# An antibody Fv against a GIY-YIG nuclease family protein

Our target is a GIY-YIG nuclease family protein from a Betaproteobacteria bacterium, or possibly one domain of it. The site spans strand, helix and loop, with lysines and arginines scattered around nonpolar side chains.

Here is the target: MAHLSTRALAARARAAKRWYVYLILCRRGAIYTGIARNVAVRYAQHVAGTGARYTHANPPSCLLVKFACLNQSEASRMEAAIKRLAASDKRKLVDKTGATVRKLLFG

And here is the starting Fv: VH: QVQLQQPGTELVKPGASVKLSCKASGYTFTYSDMHWVKQRPGQGLEWIGHIDLSDDSTNYNEKFKRMATLTVDKSSSTAYMQLSSLTSEDSAVYYCARLSQRGGRKKQYWGQGTSVTVSS VL: EIQMTQTTSSLSASLGDRVTISCRASQDIIDDFNWYQQKPDGTVKLLIYYASKLQSGVPSRFSGSGSGTDYSLTISNLEQEDIATYFCQQDLLSGPTFGGGTKLEIK

Here is the predicted structure of the unmutated complex.
């Protein structure tokens, strides 16, 4: 395991406090949308079947994308807006920047 | 290997238009955005706008909205930017680029740029 | 619009040196921040994304640090191939914006 400086550890701790909205491709092509501070940990919970009822019944295939959010409130707003998109429009988010996604969702 | 091909130079008279091309190869063209960036000699990079290659929707930097038009020809995997009513201030290198992220990782590809010279 | 400021426009250093290039954002961009290298022939490539993550194929002598509004790129053991202009960029809000660039020369 590589050694990390005190500054590197502090930077990682600040990044770990950020909120993200993320999209998971599940079996049968469904897309699960969620929010988390640590997407890697949350994704692992979904893979293990302990993340949500939906992903327990429809196991994840892969993490499609995550977007950094200003705070939990924005993450919740983005989550709600993304959930209203048709499946084909959700898939388009995979190749978009955070600025483009915000423009698409909120104008 | 992903490549974005741009012609090297274009010479244009003041007041005229030019249509710059960006031909993509080595990846599926239809599910990404194509971005365009301006760089005047000795200066920094300036974002012009992008086009969603799947549905042709566009988003422009307000500064360029009146002079730039982004289009795509999916059959030839080529994105285009038309610049109109050119002045000497529009002499620059123009890059196309794919600026995207997947699974929390960023993948980016840049063309080599087209040098546009506006002179009488 | 978010402004990205690189106050040092030109920098001269010797082979083997450690060099640090700074960039400041006009507001918090929550680490959605990139560093680019532009070679003298005009070729642009991404070096660092999310402030500190190294792009595949980039030598480990490059590193990024910072958060919030203040970011830096460090090159250790400077090599001849590192002659380039380095640009910072945000892509979180209102479309991407770039810093003015820092030209690195080897004396």

Numbering runs sequentially along each chain. Both the complexes and the outcomes come from computer modelling, and nothing here has been measured. Each round applies several swaps together to the running best and is compared with it.

## The edges of the site

Round 1 makes heavy-chain D33E/N59E/R102I, and the result is a predicted loss. Beforehand, heavy-chain D33 forms a salt bridge with target K96, N59 rests against target K103, and R102 touches target V94 while pairing with D95. Glutamate keeps the charge at position 33 but lengthens it, and isoleucine cannot form a salt bridge. The variant has no reliable pose, so either explanation is a guess.

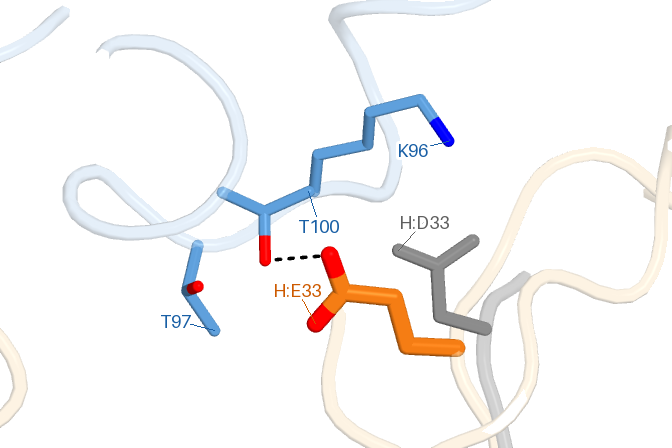
Heavy-chain D33E near target K96, T97 and T100, with the old side chain gray, the new one orange and target residues blue. Throughout, dashed lines are the polar contacts of just the one model drawn; the description keeps to bonds found in a majority of the models.

In round 2, heavy-chain G104W with light-chain L93F/G95R is expected to reduce affinity sharply. The original residues only graze the target, around K66, A99 and R102, and the variant cannot be placed with confidence. Replacing glycines with large residues may crowd the interface or distort the loops.

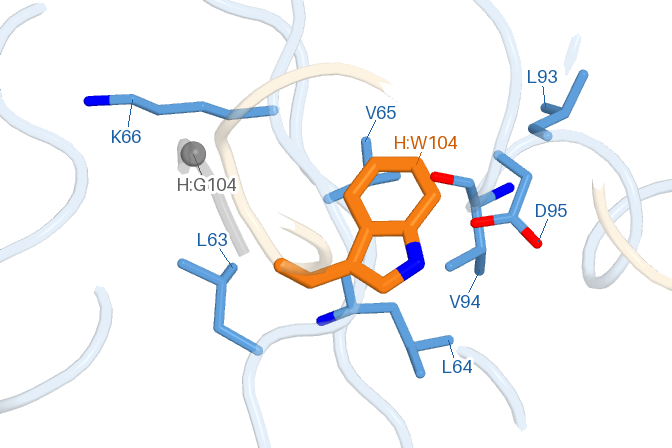
Heavy-chain G104W, overlaid on the earlier pose, near target L63 to K66 and L93 to D95.

Round 3 pairs heavy-chain S54N with light-chain I30F/G95H, for a large predicted loss. Light-chain I30 nestles against target R18, A68, C69 and L70, while the other positions hardly reach the target. A rigid ring may fit that patch poorly, though no dependable pose emerges to show it.

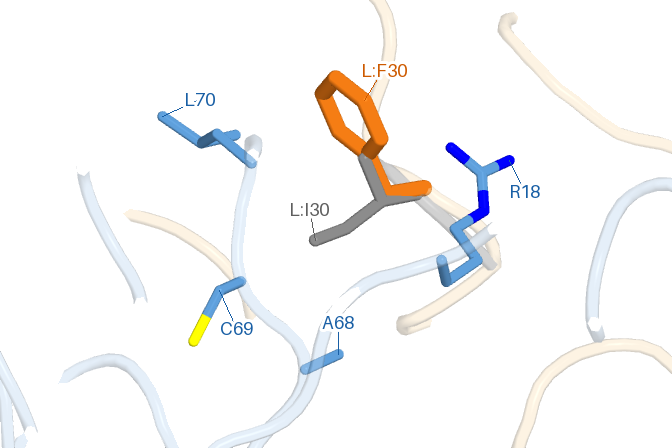
Light-chain I30F, overlaid on the earlier pose, beside target R18, A68, C69 and L70.

With heavy-chain Y31N/D55W and light-chain I30W in round 4, the modelled interaction gets weaker. The same patch receives an even larger ring, and heavy-chain D55 gives up the charge that pairs with target K92. Heavy-chain Y31 only brushes target D95. The new pose is uncertain, and we still hold the starting design.

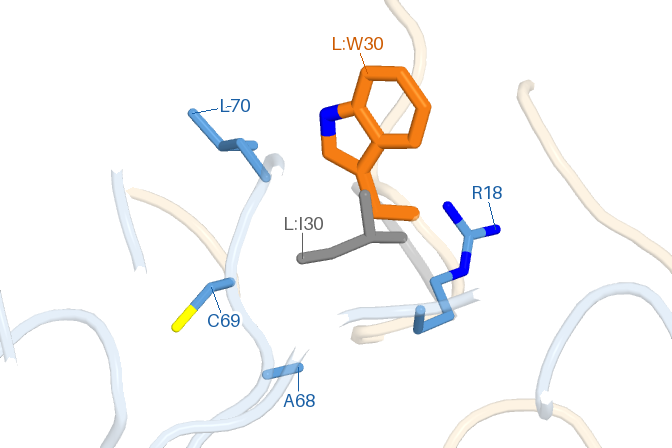
Light-chain I30W, overlaid on the earlier pose, beside target R18, A68, C69 and L70.

## CDR-H3 and the light-chain loops

Round 5 brings heavy-chain L99F and light-chain I30L/D91N, which together are predicted to strengthen binding. Heavy-chain F99 lies against target T97, which leucine scarcely reached. Light-chain L30 keeps the contacts that isoleucine made. Light-chain N91 retains the backbone hydrogen bond to target A99, adds one to G98, and also meets T97.

There are costs: heavy-chain Q101 leaves target F67, and light-chain R24 approaches the like-charged target R7. A closer fit around target T97 plausibly outweighs them, though no single swap can take the credit. This becomes the running best.

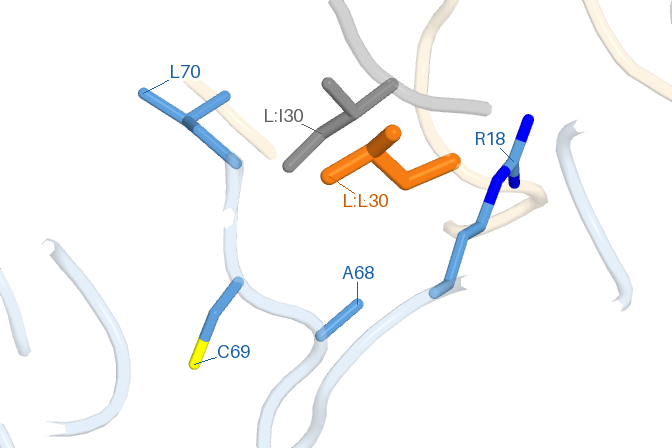
Light-chain I30L beside target R18, A68, C69 and L70.

Round 6, heavy-chain S54G/G103A with light-chain D32R, is predicted to be very damaging. In the running best, heavy-chain S54 hydrogen-bonds to target K92, and G103 bonds backbone to backbone with target L63 and L64. Light-chain D32 just skims target G98. Without a trustworthy pose, the suspects include the missing hydroxyl, a methyl crowding the strand, and added positive charge facing a basic surface.

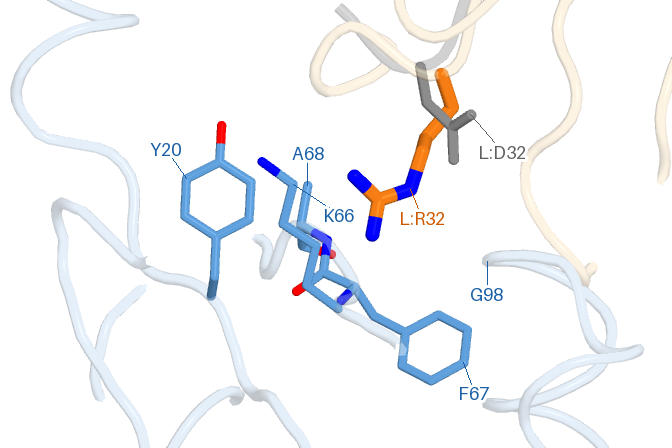
Light-chain D32R, overlaid on the earlier pose, near target Y20, K66, F67, A68 and G98.

Heavy-chain R102K and light-chain L30T/N91V, in round 7, are expected to reduce affinity greatly. Heavy-chain R102 by now only grazes target L63 and L64. The light-chain swaps look more disruptive: threonine offers less nonpolar surface to the target A68 patch, and branched valine might disturb the backbone bonds to target G98 and A99. The model settles on no pose that could confirm this.

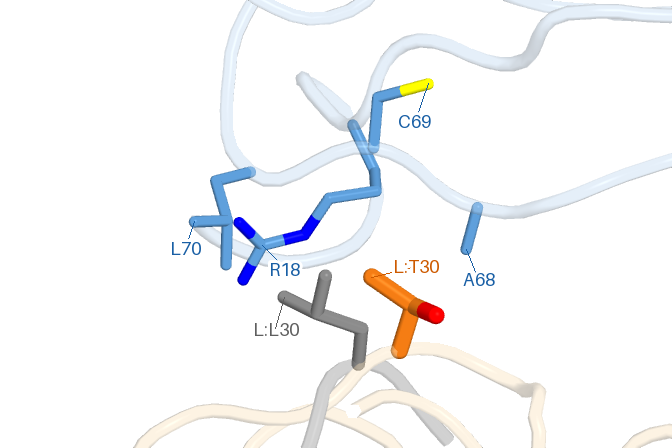
Light-chain L30T beside target R18, A68, C69 and L70.

## The heavy chain opposite target K96

In round 8 we have heavy-chain D33W/N59K/R102L, and the modelled interaction gets much weaker. Tryptophan cannot replace the salt bridge to target K96, and the new lysine sits where asparagine touched target K103, inviting repulsion. Leucine replaces an arginine that was making little contact. With the placement unresolved, these remain inferences.

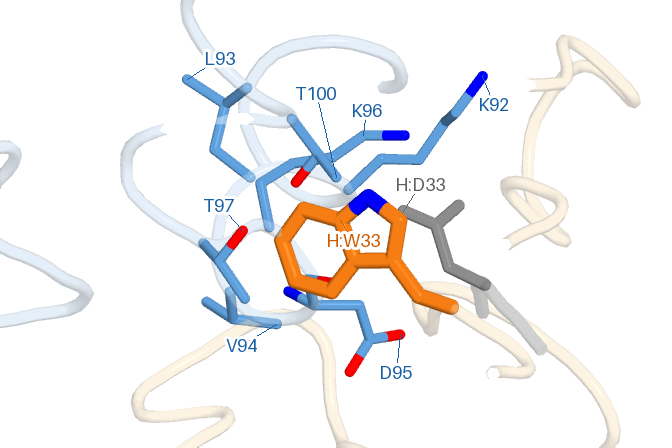
Heavy-chain D33W, overlaid on the earlier pose, near target K92 to T97 and T100.

Round 9 tries heavy-chain D33F/D55N/Q108S and gives a steep predicted loss, with no convincing pose. Heavy-chain Q108 has no steady target contact, and D55 is only loosely near target K92 at this stage. That leaves the acid facing target K96 as the likeliest thing missed.

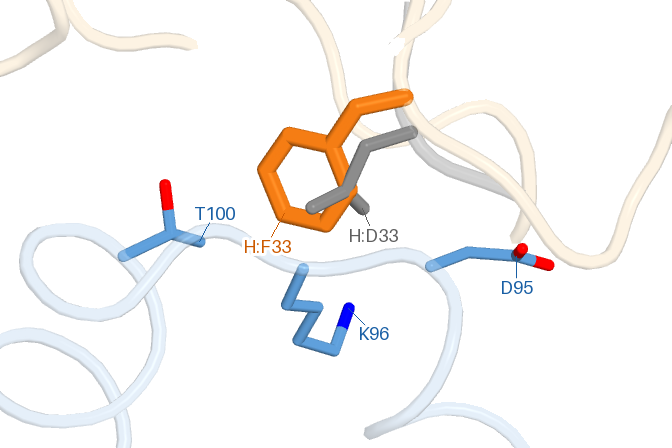
Heavy-chain D33F near target D95, K96 and T100.

For round 10, heavy-chain D33R/H50Y/Q101E is predicted to weaken binding severely. Arginine reverses the charge facing target K96, and tyrosine enlarges the ring resting on target T100. Heavy-chain Q101 touches target V65 and hydrogen-bonds to the backbone of V94 and K96; glutamate would lose its side-chain donor. The variant's own contacts cannot be read reliably.

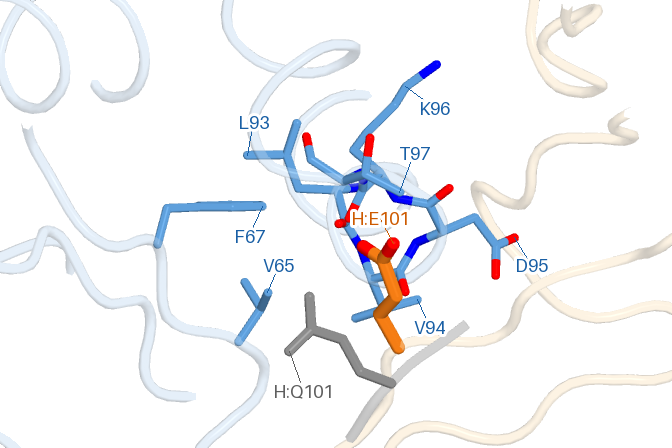
Heavy-chain Q101E, overlaid on the earlier pose, near target V65, F67 and L93 to T97.

Round 11 combines heavy-chain D33A/H50T with light-chain D31W, at a heavy predicted cost to affinity. It removes the acids that pair with target K96 and R18, and shrinks the residue against target T100. No firm pose results. Since a small residue at heavy-chain 33 also accompanies a loss, bulk alone seems an unlikely explanation there. The round 5 design stays.

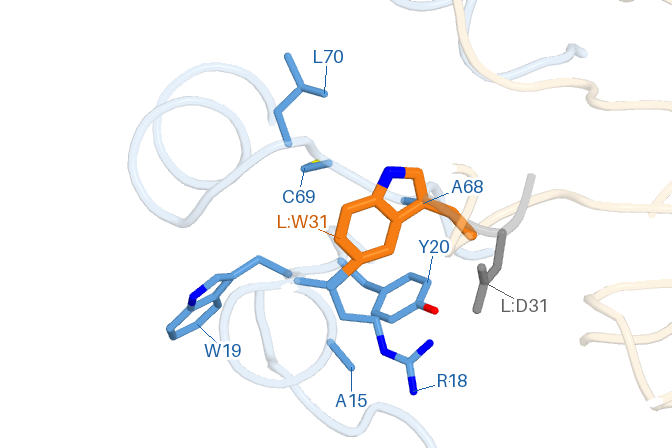
Light-chain D31W near target A15, R18, W19, Y20 and A68 to L70.

## Aromatic positions in both chains

Round 12 makes heavy-chain Y31W/D56G and light-chain L93F, and the combination is expected to enhance affinity. Light-chain L93 was resting against target R102; phenylalanine keeps that contact and reaches target L70 too. Light-chain N91 also gains a backbone hydrogen bond with target T97. Heavy-chain W31 only brushes target D95, and position 56 has no steady contact before or after.

A ring spanning a leucine and an arginine is the most visible explanation, although it is not tested alone. Remember that light-chain L93F also appears in round 2, so that loss may owe more to its companions. This is the new running best.

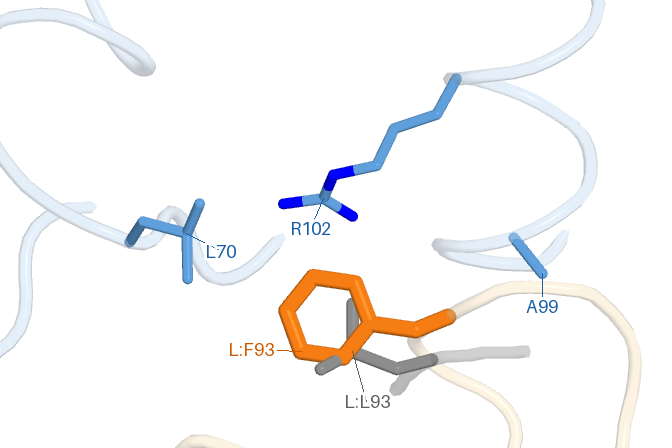
Light-chain L93F beside target L70, A99 and R102.

In round 13, heavy-chain S54W/F99H with light-chain Y50Q produces a large predicted loss. Heavy-chain position 54 loses its hydrogen bond to target K92, histidine barely reaches target T97, and light-chain position 50 lets go of target K66.

The effects spread. Heavy-chain D52 loses its salt bridge to target K92, and heavy-chain Q101 and G103 lose backbone bonds to target V94 and L64. New contacts, from heavy-chain W31 to target R91 and from Q101 to target V94 and D95, apparently do not compensate.

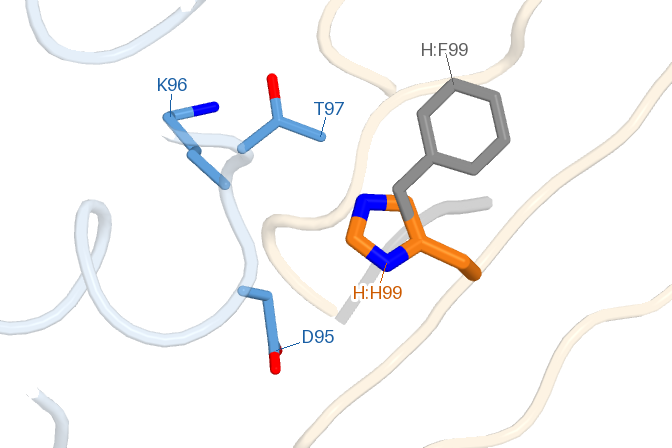
Heavy-chain F99H near target D95, K96 and T97.

## The target strand and neighbouring patches

Round 14, heavy-chain S32Y/S100D/G103N, is predicted to be strongly damaging. Tyrosine adds bulk where serine fits against target K92, and aspartate puts an acid near target D95. Asparagine adds a side chain where glycine bonds to the backbone of target L64. Any of these could matter, and the pose is too uncertain to choose among them.

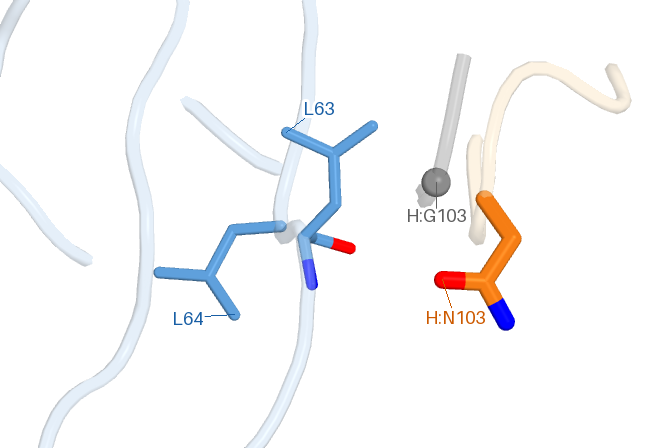
Heavy-chain G103N beside target L63 and L64.

Heavy-chain D33S/F99W/G103P in round 15 is expected to lower affinity substantially. Serine lacks the charge for target K96, tryptophan enlarges the ring on target T97, and proline stiffens the backbone facing target L64. Again we get no credible pose to separate the effects.

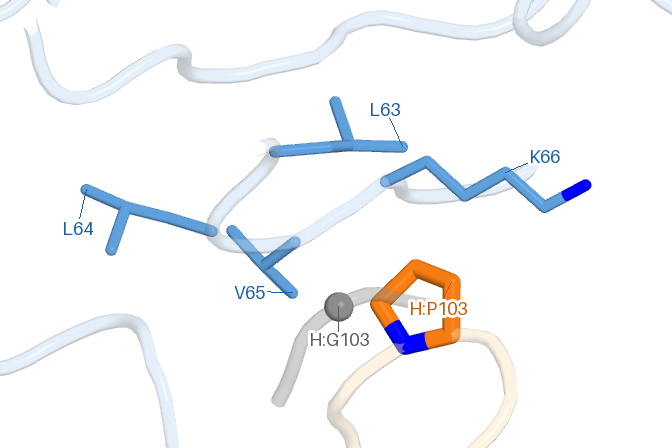
Heavy-chain G103P beside target L63, L64, V65 and K66.

With round 16, heavy-chain F99L/R102Q and light-chain G95E, the modelled interaction gets far weaker. Going back to leucine loosens the contact with target T97. Glutamine only skims target V94, where arginine was lying snugly, and light-chain position 95 loses its faint touch on target A99.

Heavy-chain S100 gains contact with target D95, but hydrogen bonds vanish between heavy-chain Q101 and target K96, and between light-chain N91 and target T97 and G98. This suggests that packing and hydrogen bonding around that loop support each other.

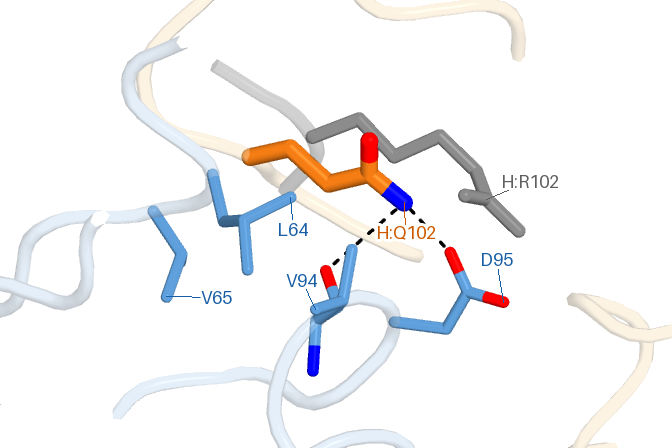
Heavy-chain R102Q near target L64, V65, V94 and D95.

Round 17 joins heavy-chain D33S/H50K to light-chain L30K, and the predicted loss is large. The acid for target K96 goes, while lysines replace residues resting on target T100 and on R18, A68 and C69. The pose is undetermined, but making the binder more positive plausibly clashes with this basic site.

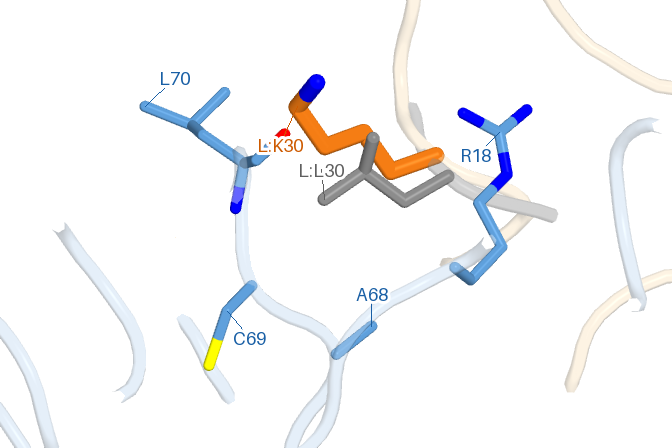
Light-chain L30K, overlaid on the earlier pose, beside target R18, A68, C69 and L70.

In round 18, heavy-chain G103P with light-chain L30I/F93K is predicted to weaken binding markedly. Proline touches target L63, L64 and V65, but the backbone bond to L64 is gone. Lysine abandons target L70 and R102 and merely grazes A99. Light-chain D28 loses its salt bridge to target R18, and N91 its bonds to target T97 and G98. Isoleucine still covers its patch, even reaching target L70, so the other swaps look more responsible.

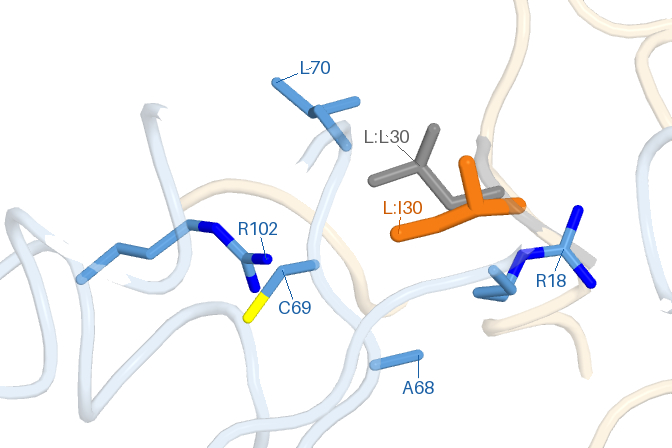
Light-chain L30I near target R18, A68, C69, L70 and R102.

## What this target wants

The best design overall comes from round 12, carrying heavy-chain Y31W/D56G/L99F and light-chain I30L/D91N/L93F. It is predicted to bind far better than the start, with moderate confidence in the modelled interface.

Its sequence is: VH: QVQLQQPGTELVKPGASVKLSCKASGYTFTWSDMHWVKQRPGQGLEWIGHIDLSDGSTNYNEKFKRMATLTVDKSSSTAYMQLSSLTSEDSAVYYCARFSQRGGRKKQYWGQGTSVTVSS VL: EIQMTQTTSSLSASLGDRVTISCRASQDILDDFNWYQQKPDGTVKLLIYYASKLQSGVPSRFSGSGSGTDYSLTISNLEQEDIATYFCQQNLFSGPTFGGGTKLEIK

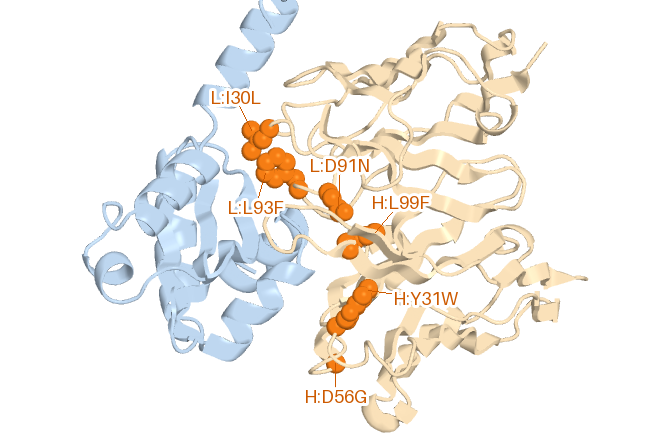
The whole final complex, with the target pale blue, the binder pale orange and side chains that differ from the start as orange spheres.

Because swaps always come in groups, take these as tendencies. The predictions favor acids opposite the target's basic residues: heavy-chain D33, D52 and D55 at target K96 and K92, and light-chain D28, D31 and D70 at target R14, R18 and R7. Every variant that replaces heavy-chain D33 is a predicted loss, even the one with glutamate.

They favor fitted packing: phenylalanine at heavy-chain 99 on target T97, phenylalanine at light-chain 93 across target L70 and R102, and a medium aliphatic residue at light-chain 30. Heavy-chain H50 and R102 and light-chain Y50 add contact with target T100, V94 and K66.

They also favor keeping the hydrogen bonds: heavy-chain S54 to target K92, Q101 to the target backbone at V94 and K96, glycine at heavy-chain 103 against target L64, and light-chain N91 and L92 along target T97 to A99.

What the predictions suggest avoiding is added positive charge, rings or polar residues at light-chain 30, and replacement of the glycines at heavy-chain 103 and light-chain 95.